The target was ferrous iron transport protein A from an Anaerolineaceae bacterium.

Target sequence: MQQELKPLSDLVNGTHALIHHFSGGKEFKNRLLVLGFTIGAEVVVWQNFGSGPIIIAVKDSHVALGRGEAKKVIAEVLNKR

Starting nanobody, numbered sequentially along the chain: QVQLVESGGGLVQPGGSLRLSCAASGFTVSTYNVAWFRQAPGKEREGVSWLRSDDGKTTYVDSVKDRFTISRHNANNTVYLQMNMLKPEDTAIYYCAAARVTRSGGIYPATNYWGQGTQVTVSS

Here is the predicted structure of the unmutated complex.
């Protein structure tokens, strides 16, 4: 099975993905973990306007990420449309 | 109490038009990013149109671009989706959604609300 890793900031609306790793520091990772971004968690891009914050659906929540923050969250894209 | 209530769905012929309304109560809709989503039979729910609260910028998926228009009427606390040149593939339950974005950067939970949906059927 081919693994396709991309930052969340590159994902189009409706993309399903699994959280793979973070390229940010300890404090960044801790904030995301508190909000449900655990390794292997499934997320869906709720909203990406191409600019401005991105909204990710994760577990039962919606989480807003700035684009710089979203670039630091690397996810495995699930090959379903 | 907080609610989003969709209306305006129905049965239309291909090429026809419908205007969906989404009345918000219990919160001020202009402070939220708003969107329309739809779910066709046997498909995953997909986003259709978005309106950003900060600057009013709108965006659309390619399949509805130039046919659908999202708008907001702040005096009535209502969001609209004007749907023109309707096609059978537009058949779905349409949901209004709102999510709050309070700043451009950082990581924080977004408050979110969903409506119950309104059925749109495009068939001859």
């Amino acid at each position: 099975m081919q693994q396709e890793l991309k930052p969340l900031s590159d994902l189009v609306n409706g993309t399903h993905a699994l959280i793979h790793h973070f390229s940010g520091g300890k404090e960044f990772k801790n904030r995301l973990l508190v909000l449900g971004f655990t390794i292997g968690a499934e997320v869906v891009v709720w909203q990406n306007f191409g600019s401005g914050p991105i909204i990710i659906a994760v577990k039962d929540s919606h989480v807003a990420l700035g684009r710089g923050e979203a670039k630091k969250v690397i996810a495995e894209v699930l090959n379903k449309r | 109490q907080v609610q989003l209530v969709e209306s305006g769905g129905g049965l239309v012929q291909p090429g026809g038009s419908l205007r969906l309304s989404c009345a918000a109560s219990g919160f001020t809709v202009s402070t939220y990013n708003v969107a329309w989503f739809r779910q066709a039979p046997g498909k995953e729910r997909e986003g259709v149109s978005w309106l950003r609260s900060d600057d009013g910028k709108t965006t659309y998926v390619d399949s509805v671009k130039d046919r659908f228009t999202i708008s907001r009427h702040n005096a009535n606390n209502t969001v609209y989706l004007q749907m023109n040149m309707l096609k059978p593939e537009d058949t779905a339950i349409y949901y209004c959604a709102a999510a709050r974005v309070t700043r451009s950067g950082g990581i924080y939970p977004a408050t979110n609300y969903w409506g119950q949906g309104t059925q749109v059927t495009v068939s001859s």

Nothing here was measured: every structure and every effect on binding is a computed prediction.

The first mutant combined N33->I in CDR1 with Y108->F in CDR3. Binder N33 had only grazed target Q47, while Y108 lay against target A64 and hydrogen-bonded to it, backbone to backbone. By the model's reckoning, this was a far weaker binder than its parent, the starting design. No reliable pose emerged to explain why, and neither change was kept.

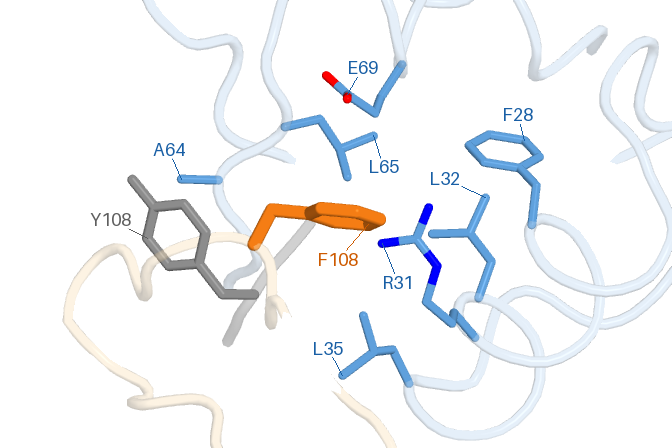
Y108->F with target F28, R31, L32, L35, A64, L65 and E69, showing the old side chain in gray, the new in orange and target residues in blue. Here and below, any dashes link polar atoms that lie close in one sampled model; the discussion ignores those that don't recur across predictions.

The next mutant made N33->D alone, replacing the same asparagine at the edge of target Q47. The change was predicted to enhance affinity and was carried forward. D33 settled against Q47 and hydrogen-bonded to it, and binder I107 gained contact with target L65. Aspartate is about the size of asparagine, and its charged carboxylate may have been a better acceptor for the glutamine amide.

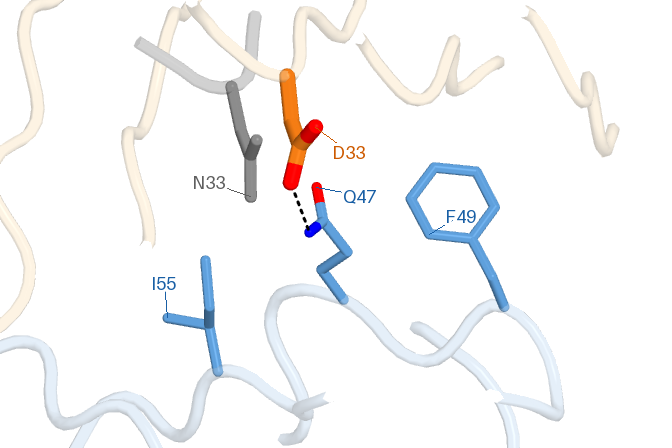
N33->D with target Q47, F49 and I55.

S104->R and N112->L came together in CDR3. S104 had brushed target P53, G66 and R67, and N112 had rested on target H62. Checked in silico, the pair looked like an upgrade and joined the parent. R104 stayed as peripheral as the serine, whereas L112 reached target W46 as well as H62. Leucine plausibly suited those aromatic rings better than a polar amide did, although neither change was tested alone.

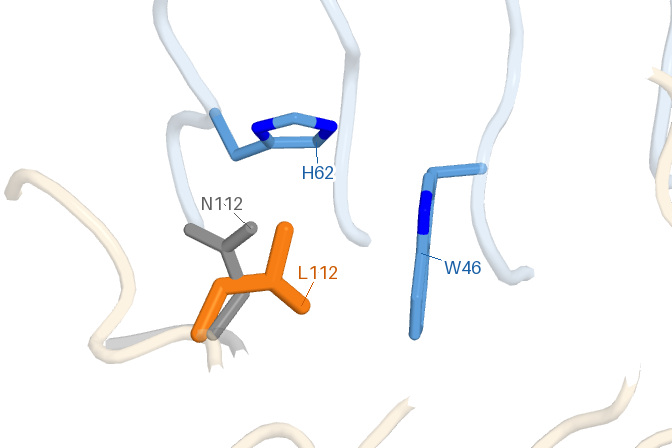
N112->L with target W46 and H62.

A97->M lengthened a side chain at the base of CDR3 that sat against target W46. The model rated this a weaker binder than the parent. M97 found no stable contact, binder A99 and L112 lost W46, and binder K57 lost target F49. Methionine was probably too large for the space around the tryptophan.

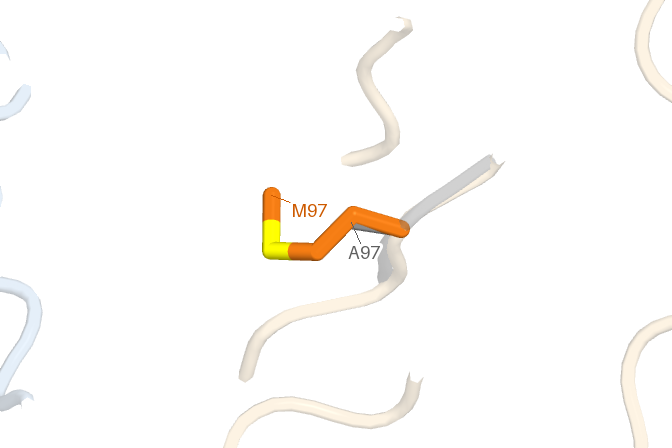
A97->M, with the old binder laid onto the new pose and no target residue near enough to draw.

R52->Y replaced a CDR2 arginine that lay along target F49 and hydrogen-bonded to the backbone and side chain of target S51. The prediction marked it as strongly affinity-reducing. Y52 kept F49 but not the bonds to S51, and binder W50, K57 and P109 lost target Q47, F49 and L35, respectively. A rigid ring apparently could not stand in for arginine's flexible reach and hydrogen-bond donors.

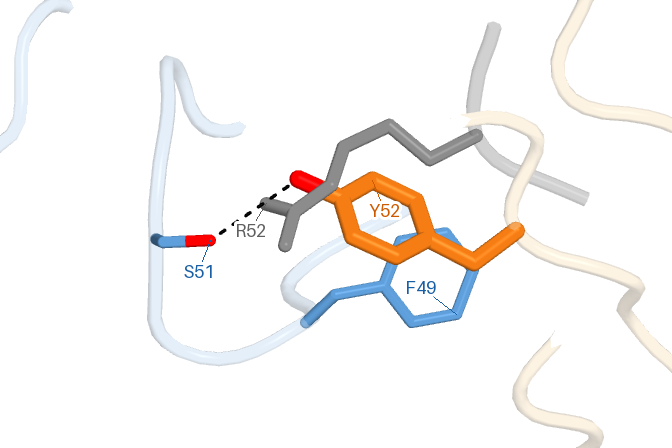
R52->Y with target F49 and S51.

G106->V added a branched side chain where the CDR3 backbone hydrogen-bonded to target E69 and to the backbone of target G66. In silico, it looked like a large downgrade. The model could not place this binder with confidence. Glycine may have allowed a close approach or a backbone shape unavailable to valine.

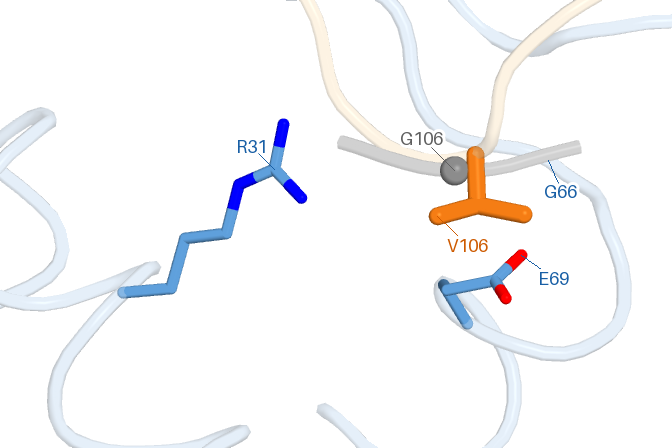
G106->V with target R31, G66 and E69.

R52->V was paired with P109->H, changing both the arginine that held target F49 and S51 and a CDR3 proline that leaned on L35 in a target helix. The model judged the mutant a much weaker binder than the parent. It gave no trustworthy pose, so the cause remained open, though a valine side chain cannot supply arginine's hydrogen bonds.

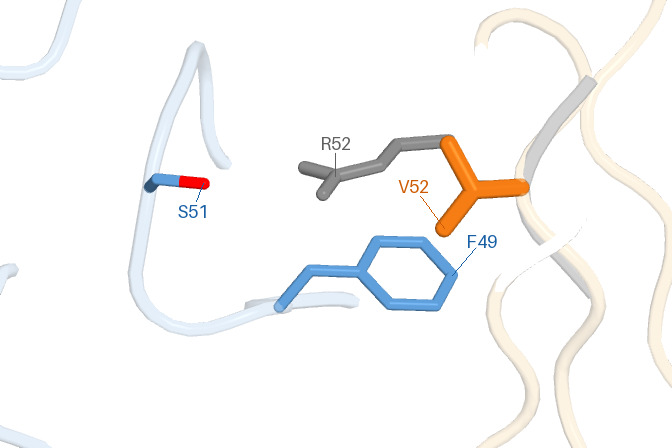
R52->V with target F49 and S51, the mutant laid onto the parent's pose.

G105->N altered a CDR3 glycine that skimmed target G66 and E69. Its computed effect was a large reduction in affinity. N105 only brushed those residues and target R67, while binder A110 gained target V63 and binder P109 lost target L35. These differences further along the loop suggested that glycine mattered for its shape.

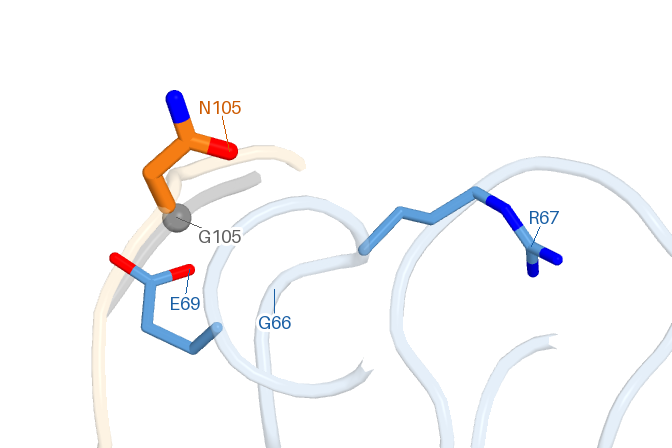
G105->N with target G66, R67 and E69.

A110->V enlarged a CDR3 residue that touched H62 in a target strand and shared a backbone hydrogen bond with it. The computational check showed an upgrade, and this mutant became the parent. V110 preserved both interactions and also reached target A64. Valine favors extended backbones, so it likely added nonpolar contact while supporting the pairing with the strand.

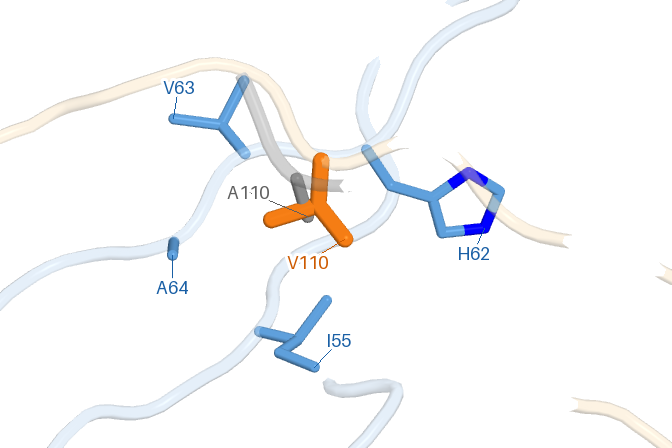
A110->V with target I55, H62, V63 and A64.

R52->M and R104->F replaced the arginine engaging target F49 and S51 and the one lightly touching target P53, G66 and R67. By the model's estimate, binding was far weaker than the parent's. M52 retained only F49, and F104 just grazed P53. Losing the bonds to S51 was a likely cause, as with tyrosine, but F104 could have contributed.

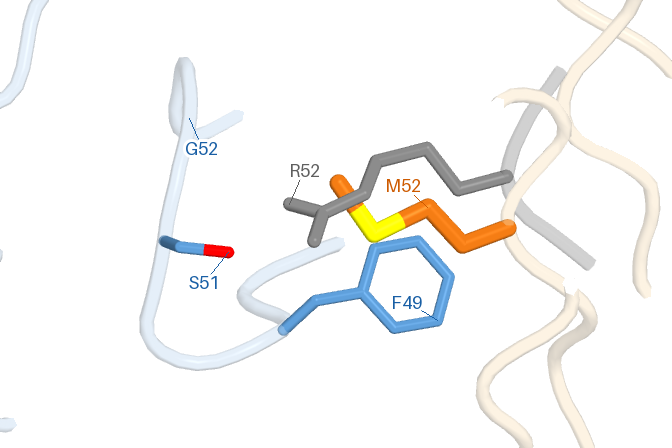
R52->M with target F49, S51 and G52.

D33->N and Y108->M changed the aspartate bonded to target Q47 and the tyrosine paired with target A64. Together they were predicted to reduce affinity. Both new residues kept those interactions, but binder I107 and P109 lost target L35, while binder V101, I107 and V110 gained target A64, L65 and V63, respectively. CDR3 may have slipped from the helix toward the strand, though which change was responsible was unclear.

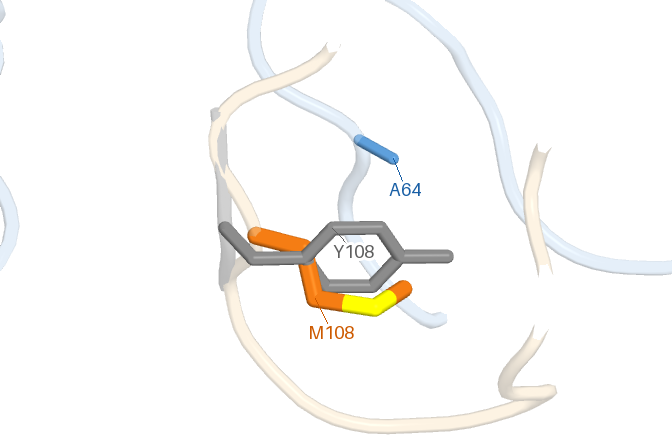
Y108->M with target A64.

V29->L altered a CDR1 residue with no lasting target contact. Checked in silico, it looked like a wash, and the parent was retained. L29 made no stable contact either, which probably explained the indifference.

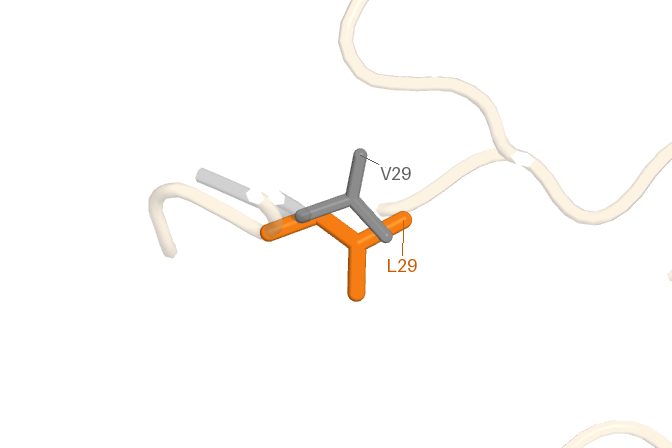
V29->L, with no target residue near enough to draw.

G106->S put a small polar side chain on the glycine whose backbone bonded to target G66 and E69. The model reckoned it a weaker binder than the parent. S106 held G66 but lost E69, and binder I107 traded target L35 for L65. Taken with the valine result, this suggested that even a small side chain disturbed this part of the loop.

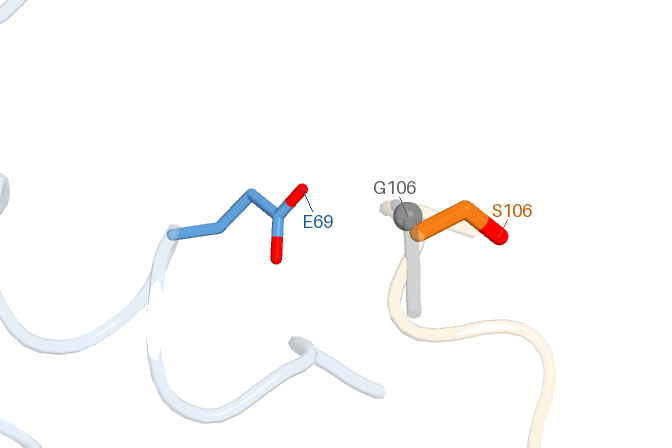
G106->S with target E69.

V34->M in CDR1 accompanied K57->A in CDR2. V34 had no consistent target contact, while K57 rested on target F49 and hydrogen-bonded to its backbone. The pair was computed to be affinity-neutral and was not adopted. M34 stayed out of the interface, A57 touched F49 without the bond, and binder V110 lost its packing against target H62. The lysine's bond seemed dispensable, unless the changes offset each other.

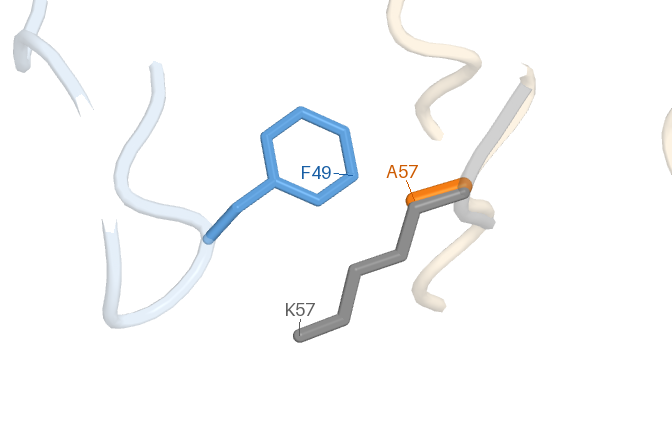
K57->A with target F49.

V110->P replaced the valine that contacted target H62 and A64 and paired with the H62 backbone. In silico, this appeared to be a major downgrade. The binder shifted, P110 touched only target V63, and binder W50 lost target Q47 while R52 lost its bonds to target S51. Proline lacks an amide hydrogen and restricts the backbone, which probably broke the strand pairing.

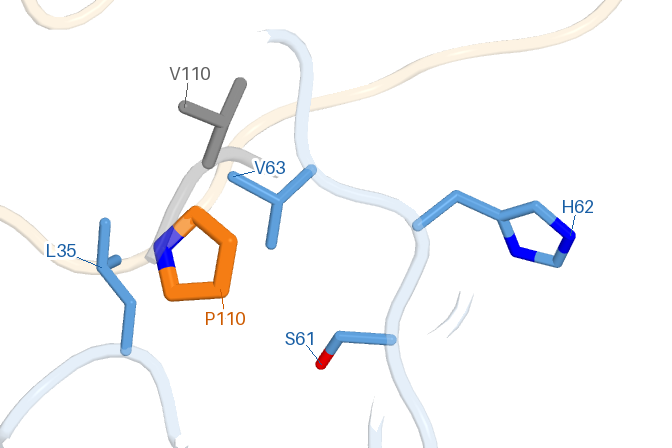
V110->P with target L35, S61, H62 and V63, the old binder laid onto the new pose.

L51->I exchanged isomers at a CDR2 position that scarcely reached target F49. The model found it about as good a binder as the parent, which stayed in place. I51 was equally marginal to the interface, so its branching presumably mattered little.

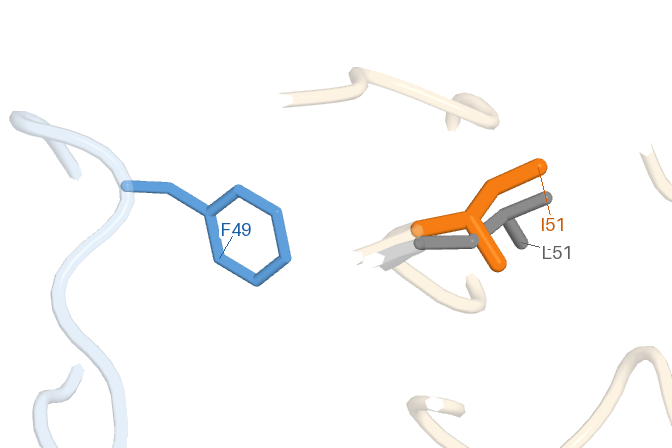
L51->I with target F49.

D33->Y and P109->L enlarged the residue bonded to target Q47 and the one resting on target L35. The predicted annotation was strongly affinity-reducing. In an altered pose, Y33 lay against target Q47 and F49 without the hydrogen bond, and L109 had no stable partner. Binder V101 and Y108 gained target A64 and G66, respectively, but G106 lost its bonds to target G66 and E69, and I107 lost target F28. Extra bulk at either position may have displaced CDR3.

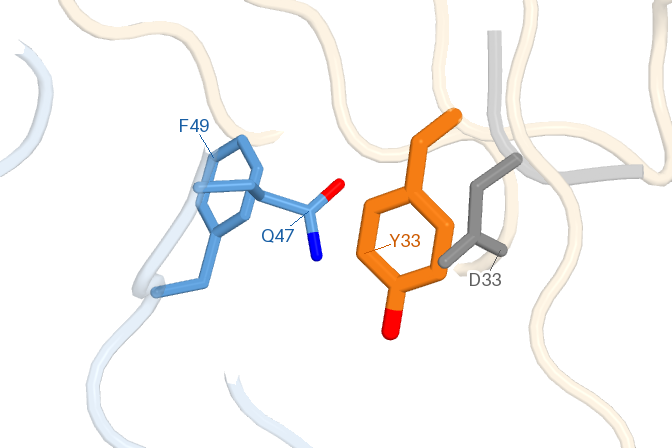
D33->Y with target Q47 and F49.

The best design overall carried N33->D, S104->R, A110->V and N112->L. It was predicted to bind far better than the starting nanobody, with a confidently modelled interface.

Final sequence: QVQLVESGGGLVQPGGSLRLSCAASGFTVSTYDVAWFRQAPGKEREGVSWLRSDDGKTTYVDSVKDRFTISRHNANNTVYLQMNMLKPEDTAIYYCAAARVTRRGGIYPVTLYWGQGTQVTVSS

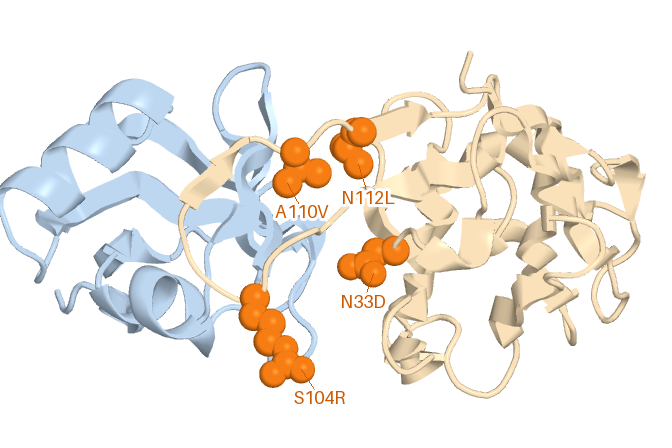
The whole final complex, with the target in pale blue, the binder in pale orange and side chains that differ from the start as orange spheres.

Against this target, the predictions favored a CDR3 whose backbone at positions 106, 108 and 110 paired with target G66, A64 and H62. Moderately sized nonpolar side chains complemented that pairing: valine at 110, I107 and P109 against the target helix bearing L35, and probably leucine at 112, which arrived together with R104. Target W46 was surrounded by binder A35, F37, A97, A99 and L112, with a small residue preferred at 97. Nearby, binder W50 and R52 covered target F49, and the favored polar partners were aspartate at 33 for target Q47 and arginine at 52 for target S51.

The predictions disfavored adding side chains at binder G105 or G106, bulk at 97, proline at 110 and every tested replacement of R52. The changes tried at binder positions 29, 34, 51 and 57 made little difference. The best modelled binding came from modest adjustments to existing contacts that left the backbone pairing intact.